A helical surface on which leucines and alanines lie right beside arginines and glutamates poses an awkward chemical problem. A binder has to cover the nonpolar side chains, yet any charge it buries along the way loses water and needs a partner in return. That was the problem set here for an antibody Fv, and the target was an ANTAR domain-containing protein from Nitrospirota.

The target sequence was: MSNRPKDGQAEQDRMAANLRRGIELTELALALRLAVLRQRKPECTMKDVMHEIRLAKEQAWRPSRS

The starting heavy and light variable domains were: VH: QVQLVQSGAEVKKPGSSVKVSCKASGGTFGLDAISWVRQAPGQGLEWMGWIIRLVNRKNYAQKFQGRVIITADESSNTAYMELNSLKSEDTAVYYCAKRSITVNLAEITLEFDPFPIWGQGTMVTVSS VL: DIVLTQTPLSLPVSLGDQASISCRSSQSLLDSNGNNRLHWYLQKPGQSPKLLIYKASNRDSGVPDRFSGSGSGTDFTLKISRVEAEDLGVYFCSQSYQPLHSTFGAGTKLELK

The two are predicted to dock like this:
């Protein structure tokens, strides 16, 4: 126990870095989707992206009959 | 089919800069990430950074932060890698490579295509 | 960051030999869809790397069936059942589990004794 006082700090640093990386991925995914939408319809906003995400999450949750 | 064509070999003096171009032929960059990877003689592949042109986002490997500038020009369908303050250990073949990106809307994340297309490589020799 | 460790770094062979190359990842490459995001490339002398195997075990188009990939999670293997002269070069593993960072193994040079 006493010869590893830095384990808690190293773990916190790793957790913080992982969180930052996850936030970066999410932000990039949203930015890319918005940019794609704006290629067709320049007035699109993040509201339109969030609407698409809501629909995609709804489809992924709800089973359907083909 | 898309091909990546790179600029020709260069011989540079220490302390100078080099700018290597990478032009997409037979298509566009689209949603692709353009990565730059180098290989010193007899060595492995060393990732330098990438750019996603559509959103002008870039990321550099820590080793090259402050010395590398990666850019893209939509009108010419060309990506660039500039490496400054050249040293003899920067002697290498520099490759560009592209990977398609898919946005996963439900999970709000990214997936990269596992089939990258590589340029032919550009030899940069740094010697006194 | 994901570290890929290849062994051996040099693999001397005779033509017709079987060859086996290992790639170990510092963390699991198995995604939520059940895909192992580990790929194999061959770089022949004087050429760019070319894809051989994607998602651990799937051969790319035009790759001979003497090449096979296996493994899951953190341990992966590329096997060549009968080495031919055209197979000589450097083999790299690469991961696409972390899309923002490209990571390569150090490479395994397949060469004649």
């Amino acid at each position: 126990m006493s010869n590893r006082p830095k384990d808690g700090q190293a773990e916190q640093d790793r957790m913080a870095a992982n969180l930052r990386r996850g936030i970066e991925l999410t932000e990039l995914a949203l930015a890319l989707r918005l940019a794609v939408l704006r290629q067709r319809k320049p007035e699109c906003t993040m509201k339109d992206v969030m609407h698409e995400i809501r629909l995609a999450k709804e489809q992924a949750w709800r089973p359907s009959r083909s | 089919q898309v091909q990546l064509v790179q600029s020709g070999a260069e011989v540079k003096k220490p302390g100078s800069s080099v700018k290597v171009s990478c032009k997409a032929s037979g298509g566009t960059f689209g949603l692709d990430a353009i990565s730059w990877v180098r290989q010193a003689p007899g060595q492995g592949l060393e990732w330098m950074g990438w750019i996603i042109r559509l959103v002008n986002r870039k990321n550099y490997a820590q080793k090259f932060q402050g010395r590398v500038i990666i850019t893209a020009d939509e009108s010419s369908n060309t990506a660039y890698m500039e490496l400054n303050s050249l040293k003899s250990e920067d002697t290498a073949v520099y490759y560009c490579a592209k990977r398609s990106i898919t946005v996963n809307l439900a999970e709000i994340t990214l997936e990269f295509d596992p089939f990258p297309i590589w340029g032919q490589g550009t030899m940069v020799t740094v010697s006194s | 960051d994901i570290v890929l460790t290849q062994t051996p770094l040099s693999l001397p062979v005779s033509l017709g030999d079987q060859a086996s190359i290992s790639c170990r990842s510092s963390q699991s490459l198995l995604d939520s869809n059940g895909n192992n995001r580990l790929h194999w490339y061959l770089q022949k002398p004087g050429q760019s790397p070319k894809l051989l195997i994607y998602k651990a075990s799937n051969r790319d188009s035009g790759v001979p069936d003497r090449f096979s990939g296996s493994g899951s999670g953190t341990d992966f293997t590329l096997k060549i059942s009968r080495v031919e002269a055209e197979d000589l070069g450097v083999y790299f593993c690469s991961q696409s589990y972390q899309p923002l960072h490209s990571t390569f193994g150090a490479g395994t040079k397949l060469e004649l004794k």

Residues are numbered sequentially along each chain, without an antibody numbering scheme, and binder residues are always called heavy or light. Every structure and binding outcome described here came from computation, and none was measured.

In the starting model, heavy CDR-H2 lay against the target's L28, A31, L32, A35 and Q39, with a salt bridge from heavy R57 to target E27. CDR-H3 covered the stretch from target L25 to R33 and reached across to I53, A56 and K57. The light chain made more limited contact, at target R21 and L25. A script chose the substitutions, and each was made on the best design so far and compared with it.

The first trial was light L100P, and predicted binding was essentially unchanged. This CDR-L3 leucine had rested against target L25, whereas the proline kept no consistent contact. Elsewhere, heavy I101 came up against target L32. Either the leucine contributed little or that new contact made up for it, and the starting design stayed in place.

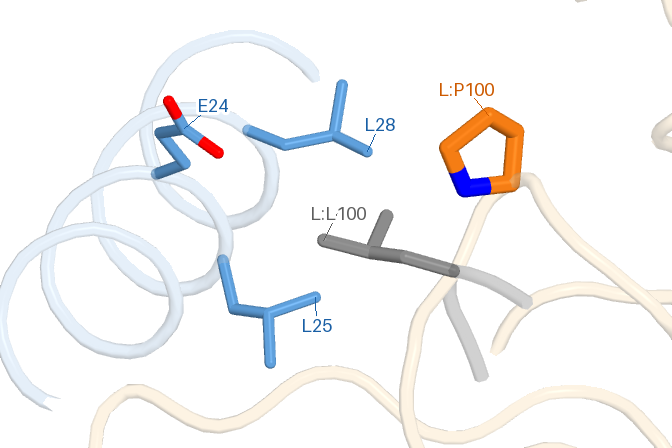
Light L100P near target E24, L25 and L28, with the old side chain in gray, the new one in orange and target residues in blue. Throughout, dashed lines are the polar contacts of just the one model drawn; the description keeps to bonds found in a majority of the models.

With light L100S, computed binding again held level. The small, polar serine also gave up target L25, while heavy L105 gained a contact with target E52 and heavy V103 lost its contact with A29. Since such different replacements were tolerated, light position 100 did not seem to need a leucine.

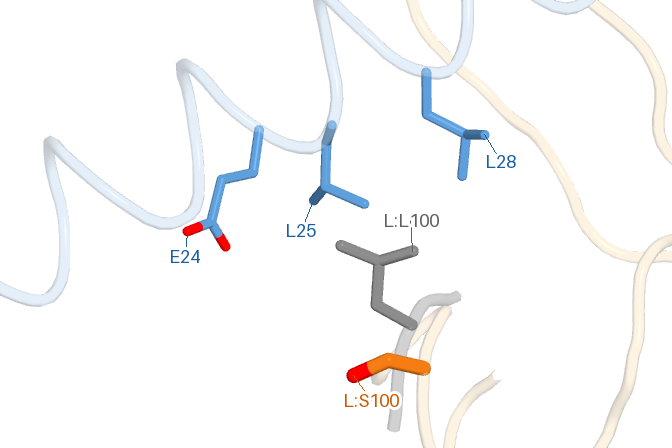
Light L100S, shown with target E24, L25 and L28.

Heavy L31V, in CDR-H1, left predicted affinity about where it was. The leucine had only grazed target L32 and V36, and the shorter valine settled against L32. A firmer nonpolar contact was evidently not enough here, and the leucine was retained.

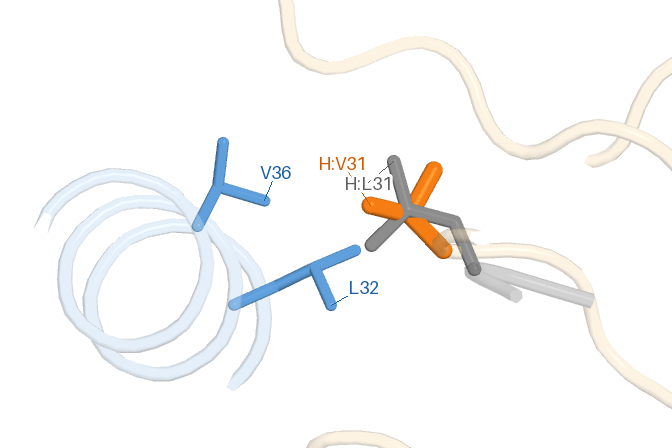
Heavy L31V beside target L32 and V36.

Next came heavy L105H in CDR-H3, and predicted binding was reduced. The leucine had lain against both R33 and I53 of the target, and the histidine kept only R33. Next door, heavy A106 lost its contact with target A56 and its backbone hydrogen bond to K57. A flat, more polar ring probably suited the isoleucine less well and unsettled this part of the loop.

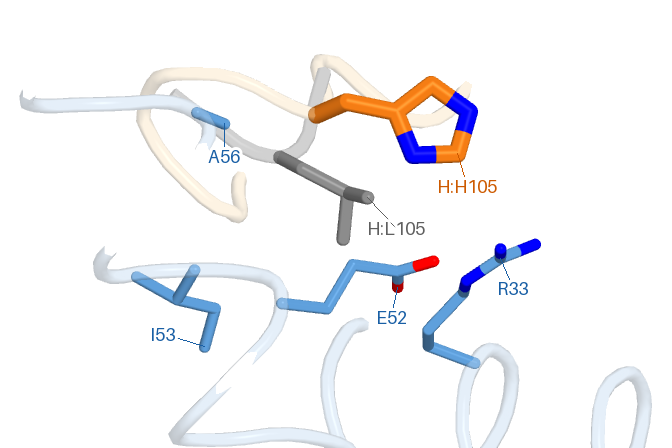
Heavy L105H among target R33, E52, I53 and A56.

Light H101P, in CDR-L3, ranked alongside the starting design. Histidine and proline alike merely brushed target R21. Around them, light L100 gained a backbone hydrogen bond to R21, heavy I101 met target L32, and heavy L105 met target E52. These additions brought no computed advantage, so the substitution was not kept.

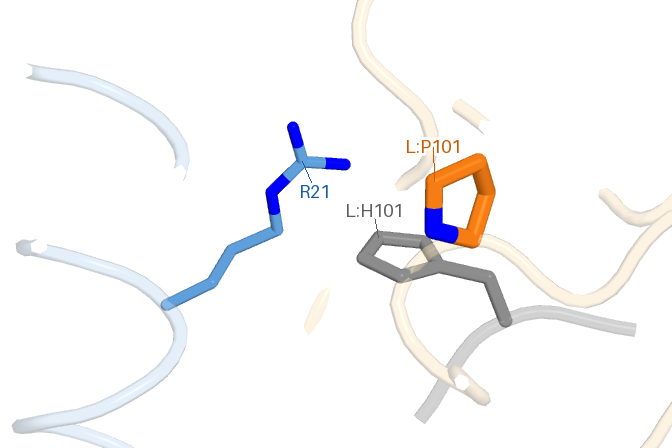
Light H101P next to target R21.

Heavy L105D was expected to be a weaker binder than the starting design. The aspartate formed a salt bridge with target R33, but the leucine's contact with I53 disappeared, as did the backbone hydrogen bond from heavy A106 to target K57. Histidine had lost both of these too. The likely lesson was that this spot suited an aliphatic side chain, and that pairing a charge with the arginine could not repay the loss of one.

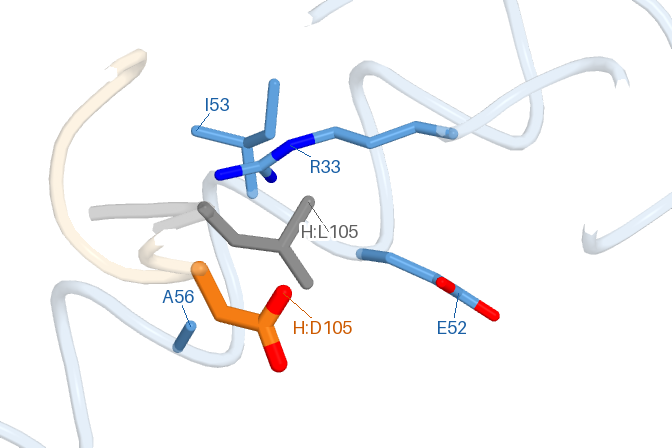
Heavy L105D with target R33, E52, I53 and A56.

When heavy V103I was tried in CDR-H3, predicted affinity increased. The valine had touched target A29 and L32, while the isoleucine touched L32 and R33, and heavy I101 also closed onto L32. Isoleucine keeps valine's branched shape and adds one carbon, which may have filled the space between the target's leucine and the hydrocarbon stem of its arginine. This became the best design so far, and heavy I103 was carried forward.

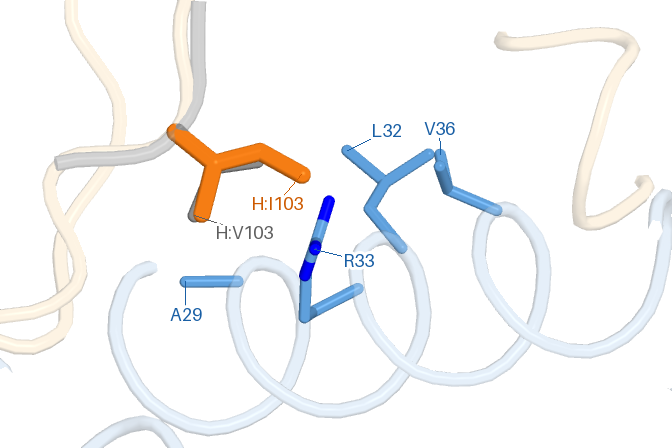
Heavy V103I against target A29, L32, R33 and V36.

On that new background, light L100F made no appreciable difference to computed binding. The leucine by now only skimmed target L25 and L28, and the phenylalanine lay against E24 and L28. Meanwhile heavy L31, L54 and R57 lost their contacts with target V36, L32 and L28, respectively. The ring may simply have traded contact in one place for contact in another, and it was not adopted.

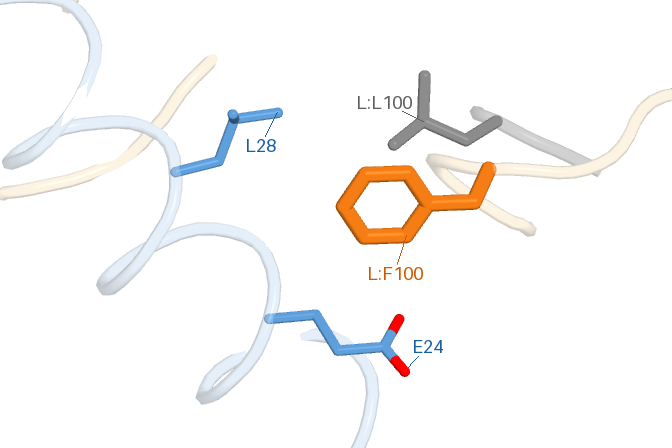
Light L100F near target E24 and L28, with the old binder laid onto the new pose.

Heavy L54A, in CDR-H2, ranked worse than the best design so far. The leucine had covered target L32 and A35, but the alanine made no lasting contact. Over in CDR-H3, heavy I108 also lost a backbone hydrogen bond to target T26. A lone methyl group was presumably too short to reach this nonpolar face of the helix, so the leucine stayed.

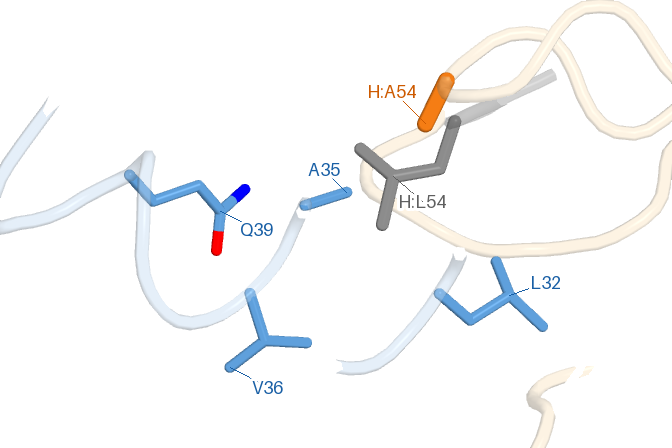
Heavy L54A facing target L32, A35, V36 and Q39.

At the neighboring position, heavy V55I improved predicted binding. Valine and isoleucine both sat against target A31 and L32. Light P99 gained a contact with target E24, while heavy I52 and R57 lost theirs with L28, so the contacts alone did not explain the result. One plausible reading is that a larger nonpolar side chain covered the same patch more fully, since the small A31 leaves room for a close approach. The design with heavy I55 and I103 became the best design so far.

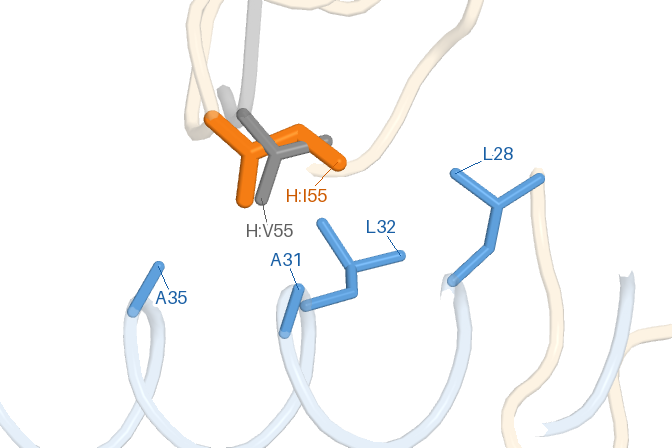
Heavy V55I with target L28, A31, L32 and A35.

Light S28D, in CDR-L1, left predicted binding unchanged. The serine already touched target R14, and the aspartate kept that contact and added a salt bridge. Heavy R57 also returned to target L28. An ion pair at the edge of an interface competes with water, which may be why this one earned nothing, and the serine remained.

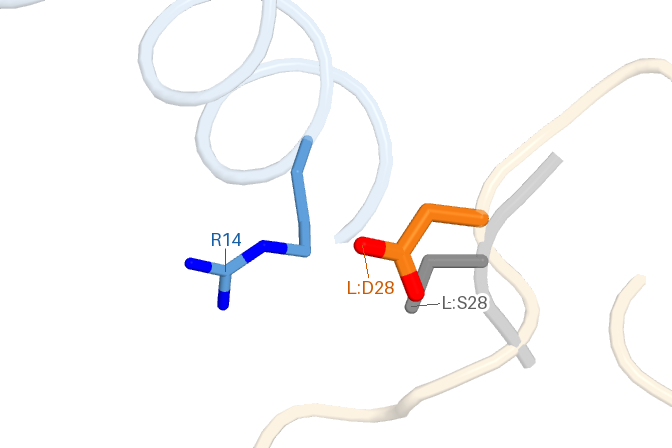
Light S28D beside target R14.

For heavy A106V in CDR-H3, predicted affinity neither rose nor fell appreciably. The alanine had lain against target A56 and K57; the valine lay against A56 and A60 and preserved the backbone hydrogen bond to K57. Heavy R57, heavy L105 and light Q98 picked up target L28, I53 and R21, respectively, and light R37 moved away from the like charge of R21. However, light S28 lost target R14, and light L30 lost its backbone hydrogen bond to N18. The gains and losses may have cancelled, and the alanine was kept.

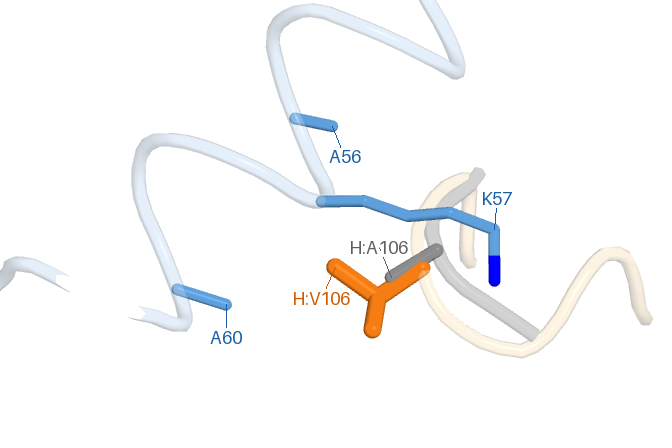
Heavy A106V near target A56, K57 and A60.

Heavy R53Q, in CDR-H2, ranked level with the best design so far. Neither arginine nor glutamine engaged the target consistently, although the adjacent heavy L54 lost its contacts with target L32 and V36. The charge at this position seemed to matter little, and the substitution went no further.

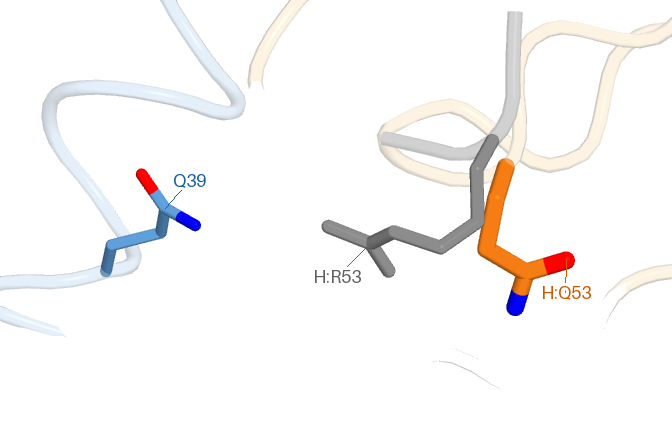
Heavy R53Q in the vicinity of target Q39.

Light S28L was expected to bind about as well as the design it came from. Leucine touched target R14 just as serine had, while light L30 lost its backbone hydrogen bond to target N18. Offering the arginine more nonpolar surface appeared no more useful than offering it a charge.

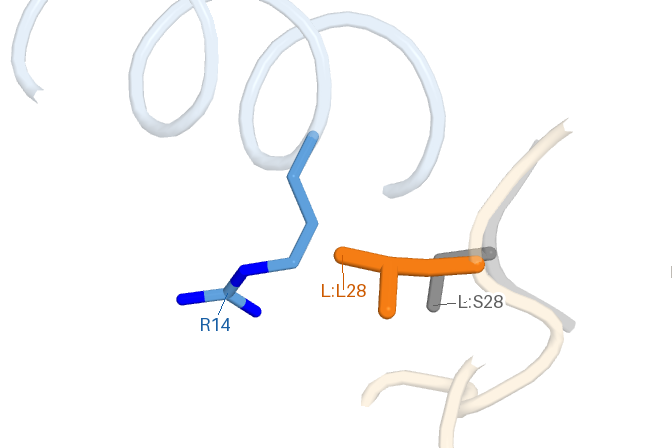
Light S28L alongside target R14.

Computed binding also stayed steady with light S28A. The alanine maintained the contact with target R14, and nothing else shifted, which suggested that the serine's hydroxyl was dispensable. With nothing gained, the serine was retained.

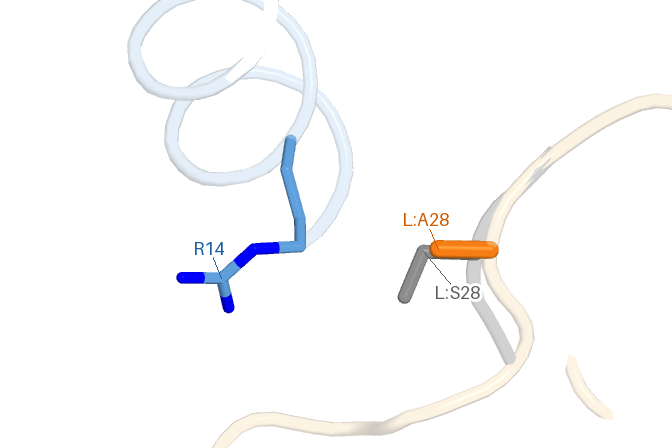
Light S28A and target R14.

Heavy I55M left predicted affinity much the same. The flexible, unbranched methionine met target A31 and L32, as the isoleucine had. That fitted the idea that nonpolar bulk beyond valine mattered more here than exact shape, and the isoleucine stayed.

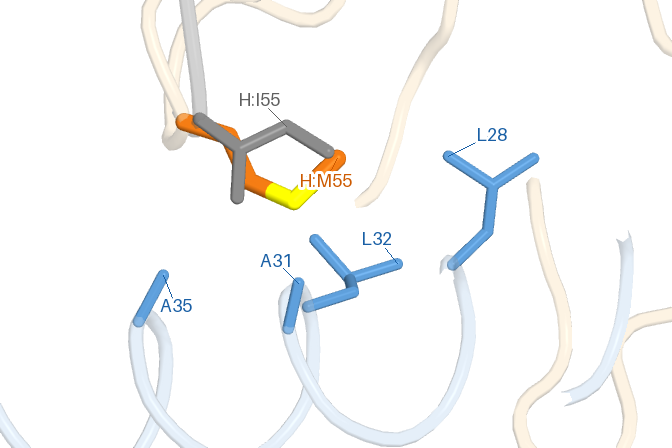
Heavy I55M against target L28, A31, L32 and A35.

The best design overall therefore carried heavy V55I and heavy V103I, with the light chain unaltered. It ranked far better than the start in predicted binding, although its modelled interface was only moderately confident.

Its sequence was: VH: QVQLVQSGAEVKKPGSSVKVSCKASGGTFGLDAISWVRQAPGQGLEWMGWIIRLINRKNYAQKFQGRVIITADESSNTAYMELNSLKSEDTAVYYCAKRSITINLAEITLEFDPFPIWGQGTMVTVSS VL: DIVLTQTPLSLPVSLGDQASISCRSSQSLLDSNGNNRLHWYLQKPGQSPKLLIYKASNRDSGVPDRFSGSGSGTDFTLKISRVEAEDLGVYFCSQSYQPLHSTFGAGTKLELK

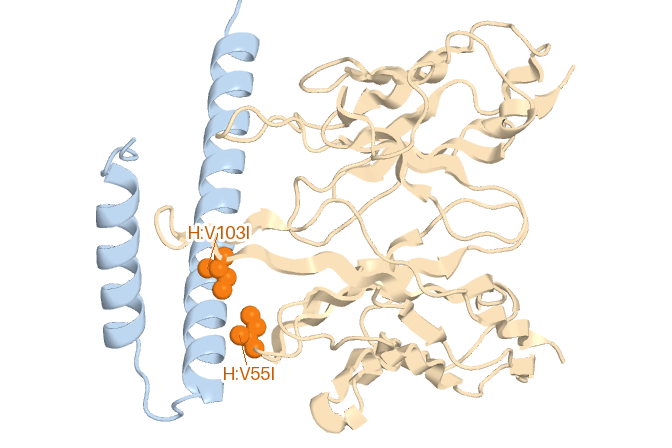
The whole final complex, with the target in pale blue, the binder in pale orange and the side chains that differ from the start as orange spheres.

So what did this target want from a binder? Above all, the predictions favored aliphatic side chains gathered around target L32. Heavy L31, L54, I55, I101, I103 and L110 all converged there in the final model. Heavy 54 needed more reach than alanine offered, heavy 55 did best with isoleucine or methionine, and heavy 103 preferred isoleucine to valine. Further along CDR-H3, leucine was favored at heavy 105, beside target R33, and heavy 106 accepted alanine or valine with its backbone bonded to target K57.

Other contacts supported the model but were never tested by substitution. Heavy I108 lay against target T26, L30 and I53, heavy F112 covered L25, and light Y97 made hydrogen bonds with A17, N18 and R21. Light 28, 100 and 101 and heavy 31 and 53 tolerated the changes tried without benefiting from them.

The predictions argued against trimming heavy 54 to alanine, against putting histidine or aspartate at heavy 105, and against counting on a new salt bridge to target R14 or R33. What they favored was a slightly fuller nonpolar fit at heavy 55 and 103, with the backbone hydrogen bonds of CDR-H3 left intact.